Editing a minibinder against a Sedimentibacter glutaredoxin

The target is a glutaredoxin family protein from Sedimentibacter.

Target sequence: MKNIKIFSSSTCPNCTLVKDLIKEKGYEYEEKNVSLDAEAKKELISLGYMGVPIIFVDDEVVVGFNKQKLEELL

Starting minibinder: SVERRAVRLMKREMRLVLENLVRAGVISKREKEKLLEKISGIEKIRELKRVLVEFFDKVAAENPEYSLAPELLDEAFEMLVEKVKNQ

Computed backbone of the complex, before any changes:
């Protein structure tokens, strides 16, 4: 249904909270872990971000664990 | 020089990064302008990195929902140095 992509890192409590919320709402997601995937790191930098989590819901972007905005888009 | 050109490119990248943070409500336009002014005269990677680390640490402390990933900043500098060397 929705195309959800999460940029995360290996030590990131907010990233866990995002993933838990998205799973709770019944959605699947693609995870790009910048600690484990050099191409994910380069991709995120090219998009203009220096932190995580960054969540794309279709064409919308959510910076950090913004529960209100995530619930709006889901 | 490679270093001076990489610093110039990183300042340009920082404009994109800061605008994304302003759009997201994580920092204000004034905070963006202050940082850009603070780095305008810096010509060395080490000094620029120090200032940027300090800035992003403050942003993360003030916005606990958002985490700085230090490896991203290091990678950004490496990417830009490589870009300059290939020109």
């Amino acid at each position: 249904m929705k195309n959800i992509k999460i940029f995360s890192s290996s030590t990131c409590p907010n990233c866990t909270l995002v993933k838990d919320l998205i799973k709770e709402k019944g959605y699947e997601y693609e995870e790009k872990n910048v600690s484990l995937d050099a191409e994910a790191k380069k991709e995120l930098i090219s998009l203009g971000y220096m932190g995580v989590p960054i969540i794309f819901v279709d064409d919308e972007v959510v910076v950090g664990f913004n529960k209100q905005k995530l619930e709006e888009l889901l | 020089s490679v270093e001076r050109r990489a610093v110039r490119l990183m300042k340009r990248e920082m404009r994109l990064v800061l605008e994304n943070l302003v759009r997201a409500g994580v920092i204000s336009k004034r905070e963006k302008e202050k940082l850009l002014e603070k780095i305008s005269g810096i010509e060395k990677i080490r000094e620029l990195k120090r200032v940027l680390v300090e800035f992003f640490d403050k942003v993360a402390a003030e916005n606990p929902e958002y985490s700085l990933a230090p490896e991203l900043l290091d990678e950004a500098f490496e990417m830009l140095v490589e870009k300059v060397k290939n020109q």

Every structure and outcome described here is computed, and none is measured.

The first design carries L35Q+Y66Q and ranks higher than the start, becoming the running best. Binder position 35 makes no stable target contact before or after. In the binder's loop, Tyr66 hydrogen bonds to the backbone of target Gly51 and rests against Val63, whereas Gln66 touches target Asn66. Binder Leu68 also settles against target Gly51 and Val52, although the loop loses some backbone hydrogen bonds. A slimmer residue may help the loop fit, but neither edit is tested alone.

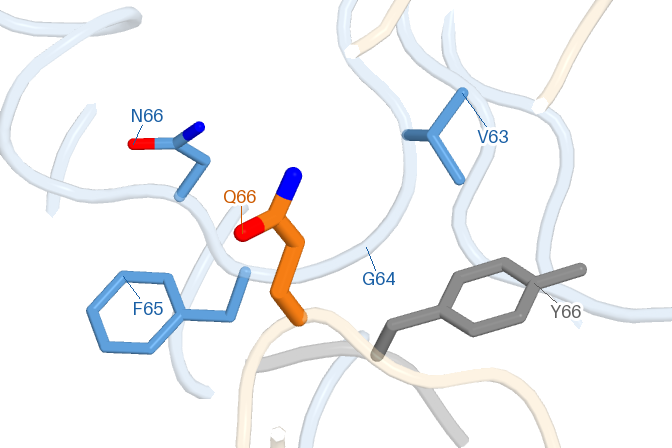
Y66Q near target Val63 and Asn66, with the old side chain gray, the new one orange and target residues blue. Only one of the repeated predictions is pictured each time, with dashes for its possible hydrogen bonds; only those that persist from model to model count as bonds in the text.

With L16F+E65M, predicted affinity is lower. In the binder's first helix, Phe16 covers the same target residues as leucine, Leu47 and Gly48, so its ring finds no new partner. Binder Met65 stays against target Phe65 but loses the backbone hydrogen bond that Glu65 makes to target Asn14. Either edit could be responsible.

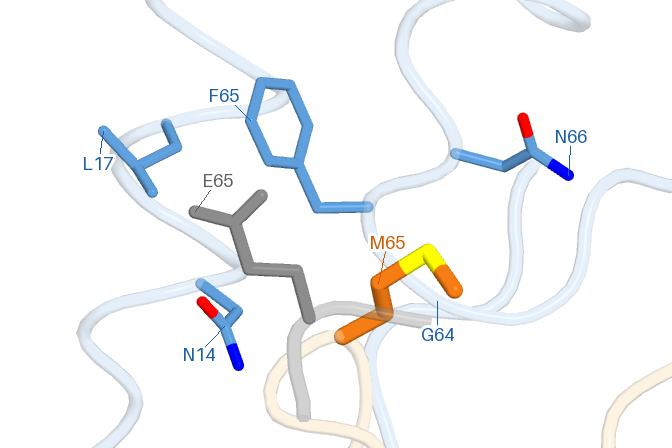
E65M beside target Asn14 and Phe65.

L21K+E65P scores far below the running best, with no reliable model of the complex. Binder Leu21 only grazes target Val63, and lysine puts a charge near that nonpolar group. Proline has no amide hydrogen, so it may disrupt the backbone bonding of binder position 65 to target Asn14 and Phe65.

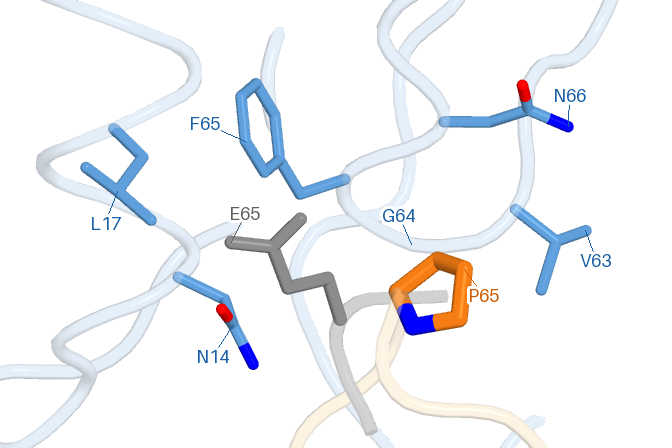
E65P with target Asn14, Gly64 and Phe65.

The pair L16I+L72H is predicted to be very harmful, and the binder's placement becomes uncertain. Leu72, in the binder's fourth helix, normally nestles among target Lys41, Leu44, Ile45 and Met50. A polar histidine plausibly suits this greasy patch poorly, though the branched Ile16 could also sit badly against target Leu47 and Gly48.

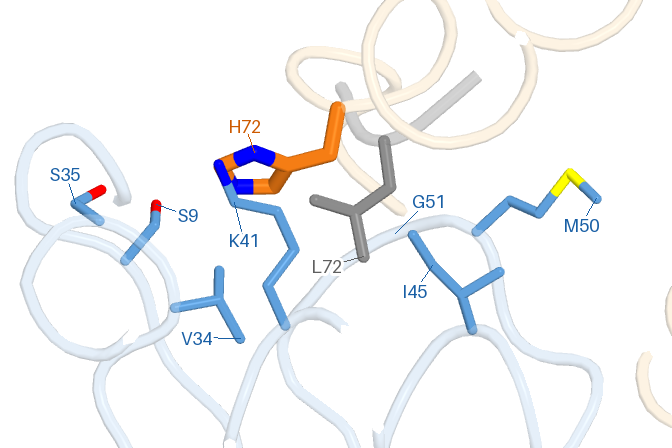
L72H among target Lys41, Ile45 and Met50.

P70S+M79G ranks far lower, again without a dependable pose. Binder Pro70 only brushes target Met50, while Met79 lies against target Lys42 and Ile45. Glycine removes that side chain and tends to loosen helices, and losing proline may further relax the start of the fourth helix.

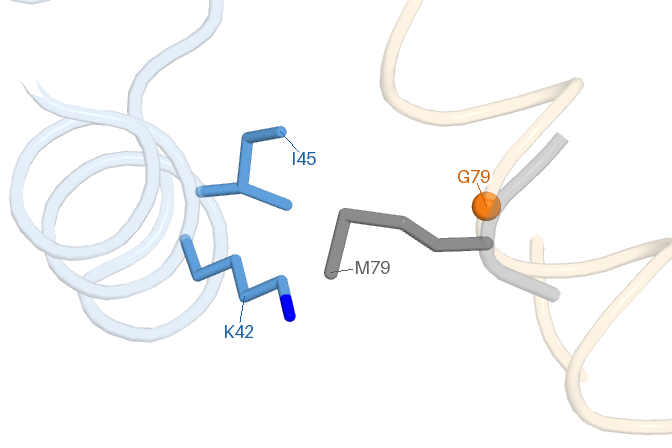
M79G near target Lys42 and Ile45, with the variant overlaid on the earlier pose.

Predicted affinity is much lower for Q66E+P70E. The binder shifts, bringing Glu66 against target Cys12 and into a backbone hydrogen bond with Val52, while Glu70 finds no lasting partner. Binder Leu16 and Val17 lose contacts around target Leu47, Gly48 and Met50, which may outweigh the gains elsewhere.

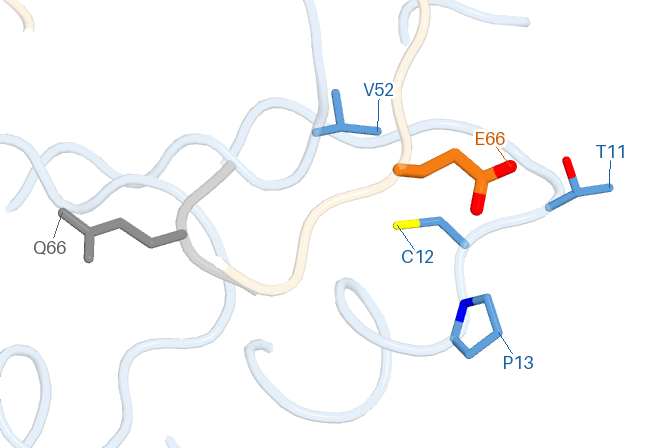
Q66E near target Cys12 and Val52, with the old binder overlaid on the new pose.

A24V+L68M scores far below the running best and yields no trustworthy complex. Binder Leu68 fits against target Gly51, Val52, Pro53, Ile54 and Val63, and a longer, more flexible methionine may not reproduce that fit. Valine could also crowd the spot where binder Ala24 meets target Val63.

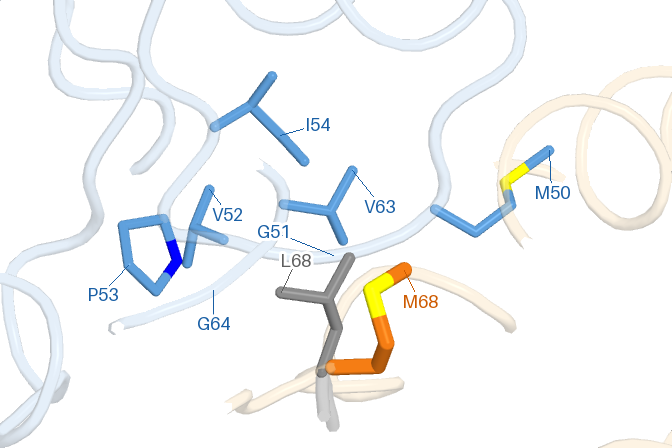
L68M with target Gly51, Val52, Pro53, Ile54 and Val63.

Next, L73F+A76G ranks much lower. In the fourth helix, Phe73 makes fuller contact with target Met50 than leucine does, but Gly76 nearly loses alanine's hold on target Ile45 and Met50. Binder Val17 and Phe56 also come away from Met50. The ring may displace its neighbors, or the glycine may weaken the helix.

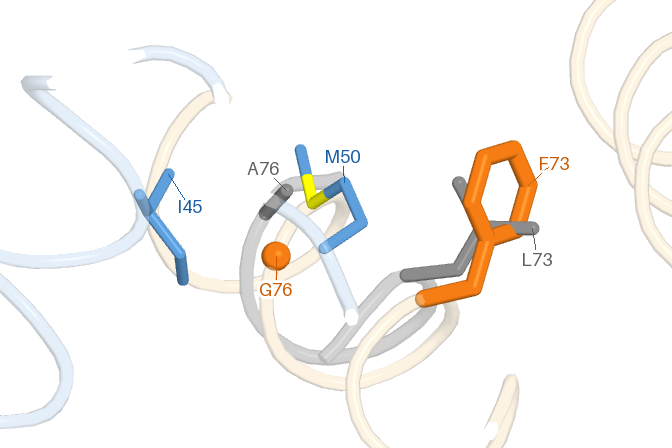
L73F and A76G beside target Ile45 and Met50.

V17A+L72Y is predicted to be very harmful, leaving the pose unresolved. Alanine trims the binder side chain that covers target Gly48 and Met50, while tyrosine brings bulk and a hydroxyl to the patch around target Ile45. Both ring replacements for Leu72 fare badly, suggesting a preference for leucine, though each has a companion edit.

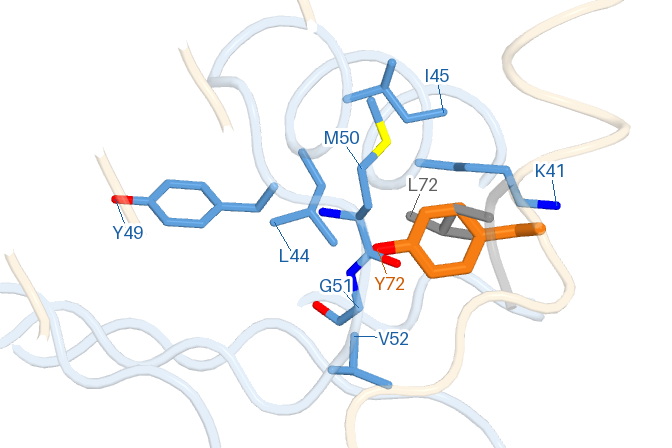
L72Y among target Lys41, Leu44, Ile45 and Met50.

E13F+L16W ranks lower. Both first-helix rings reach more of the target: Phe13 adds Ile45 and Gly48 to glutamate's contact with Met50, and Trp16 extends to Ser46. However, binder Asn20 loses its hydrogen bond to the backbone of target Leu47, and binder Leu68 leaves target Val52. The extra bulk may disturb contacts worth more than those it adds.

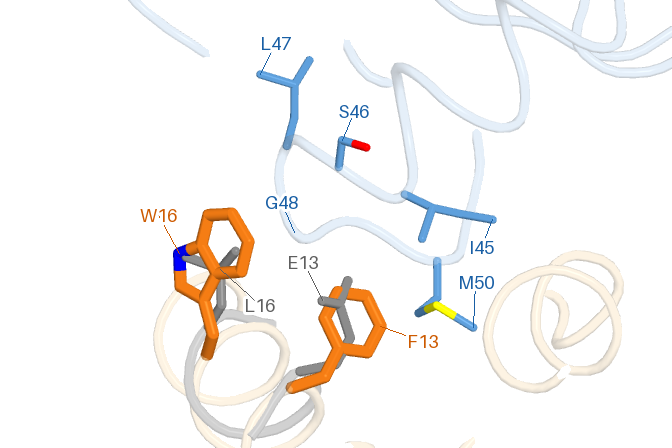
E13F and L16W along target Ile45, Ser46, Leu47, Gly48 and Met50.

With E13Y+E65M, predicted affinity is higher, and this design becomes the running best. Binder Tyr13 covers target Ile45, Gly48 and Met50 as phenylalanine does, and also hydrogen bonds to the Ile45 backbone, a role suited to its hydroxyl. The pose shifts so that binder Met65 lies on target Gly51 and Val63, while binder Pro64 takes over the backbone bond with target Phe65. Binder Gln66 now hydrogen bonds to target Ser9, Thr11 and Val52. E65M also appears in a design that ranks lower, so its value may depend on its partner edit.

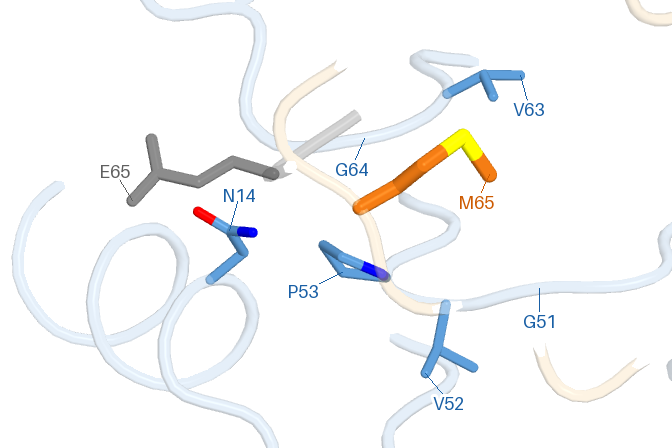
E65M near target Gly51 and Val63, with the old binder overlaid on the new pose.

N20L+M65V scores far below the new running best. Binder Asn20 hydrogen bonds to the backbone of target Leu47 and Gly48 and leans on Tyr49. Leucine's side chain cannot make those bonds and hardly reaches these residues. Binder Val65 keeps methionine's partners, so the lost polar anchor is the likelier cause.

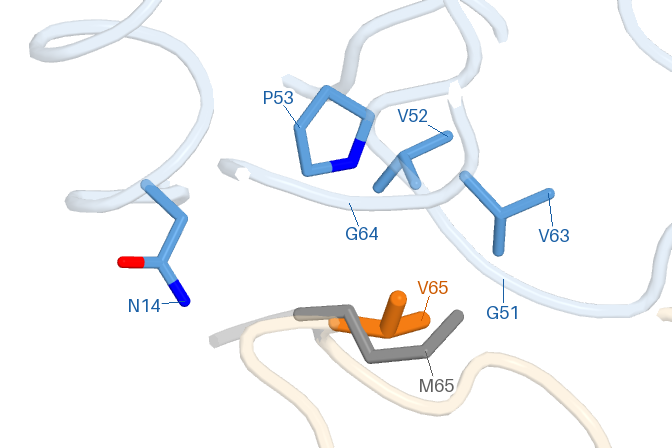
M65V beside target Gly51 and Val63.

P64L+Q66M is predicted to be harmless, ranking about level, and is not kept. Binder Leu64 preserves the backbone bond to target Phe65 and adds one to Asn14. Binder Met66 gives up glutamine's hydrogen bonds to target Ser9 and Thr11 but retains the backbone bond to Val52. Main-chain pairing may matter more here than side-chain identity.

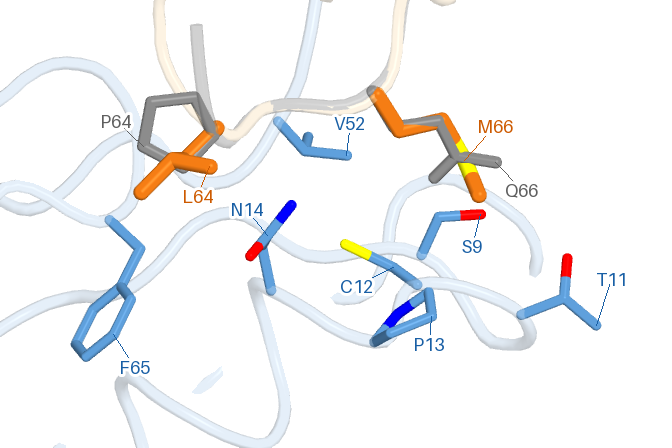
P64L and Q66M with target Ser9, Thr11, Asn14, Val52 and Phe65.

For A24E+M65I, predicted affinity is essentially unchanged, and the running best stays. Binder Glu24 keeps the contact with target Val63, reaches Val61 and forms a salt bridge with Lys69. Binder Ile65 meets target Gly51 and Val63 just as methionine does. The salt bridge brings no evident net gain, perhaps because exposed charges are already well served by water.

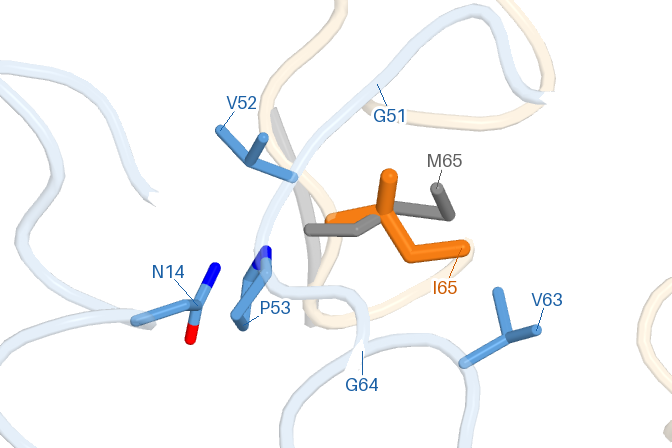
M65I against target Gly51 and Val63.

L16M+A24K ranks far lower. Binder Met16 loses leucine's contact with target Gly48, and Lys24 trades target Val63 for Val61. Since glutamate at this position pairs with target Lys69, a lysine may be repelled, though the loss at position 16 could matter as much.

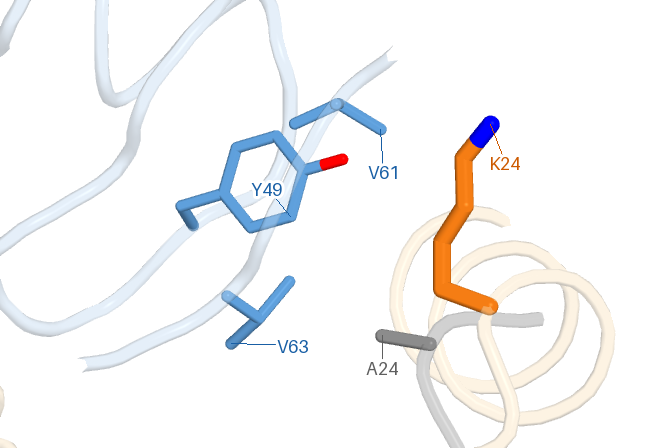
A24K near target Val61 and Val63.

P64G+Q66E scores about the same as the running best and is not carried forward. Binder Gly64 loses proline's packing on target Phe65 but keeps the backbone bond and adds one to Asn14. Binder Glu66 swaps hydrogen bonds to target Ser9 and Thr11 for one to Asn14, still pairing with Val52. Its acceptability here hints that P70E, or the different background, explains the earlier drop with Q66E.

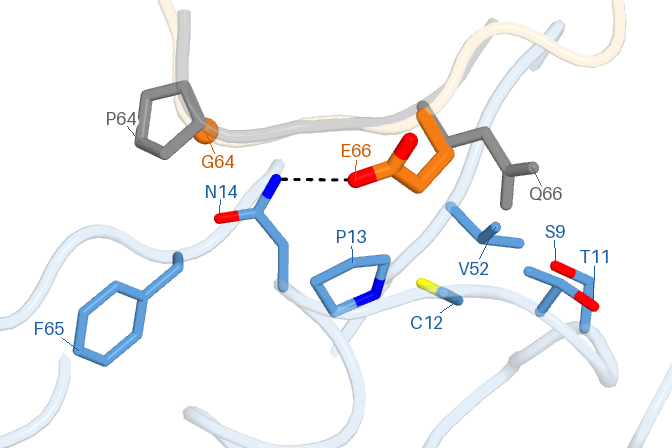
P64G and Q66E with target Cys12, Pro13, Asn14, Val52 and Phe65.

The best design overall combines L35Q+Y66Q with E13Y+E65M. It ranks far higher than the start, and its interface is predicted with confidence.

Final sequence: SVERRAVRLMKRYMRLVLENLVRAGVISKREKEKQLEKISGIEKIRELKRVLVEFFDKVAAENPMQSLAPELLDEAFEMLVEKVKNQ

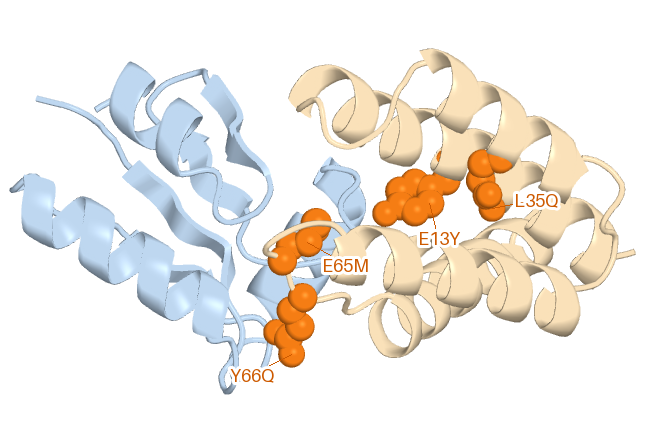
The final complex, with the target pale blue, the binder pale orange and changed side chains as orange spheres.

The predictions favor a binder that surrounds target Ile45 and Met50 with well-fitted nonpolar groups, including Leu72, Leu73 and Phe56, and hydrogen bonds to the exposed backbone nearby through Tyr13 and Asn20. Leucine is favored at binder position 16, over target Gly48, and at 68, against Gly51 and Val52. The binder's loop pairs its backbone with target Met50, Val52 and Phe65, accepting varied side chains at 64 and 66, and methionine or isoleucine at 65. Position 24 accommodates alanine or glutamate.

Because the edits come in pairs, the cautions are inferences. The predictions disfavor rings at binder positions 16 and 72, a nonpolar replacement for Asn20, lysine at 21 or 24, proline at 65, loss of Pro70, and glycine in the fourth helix.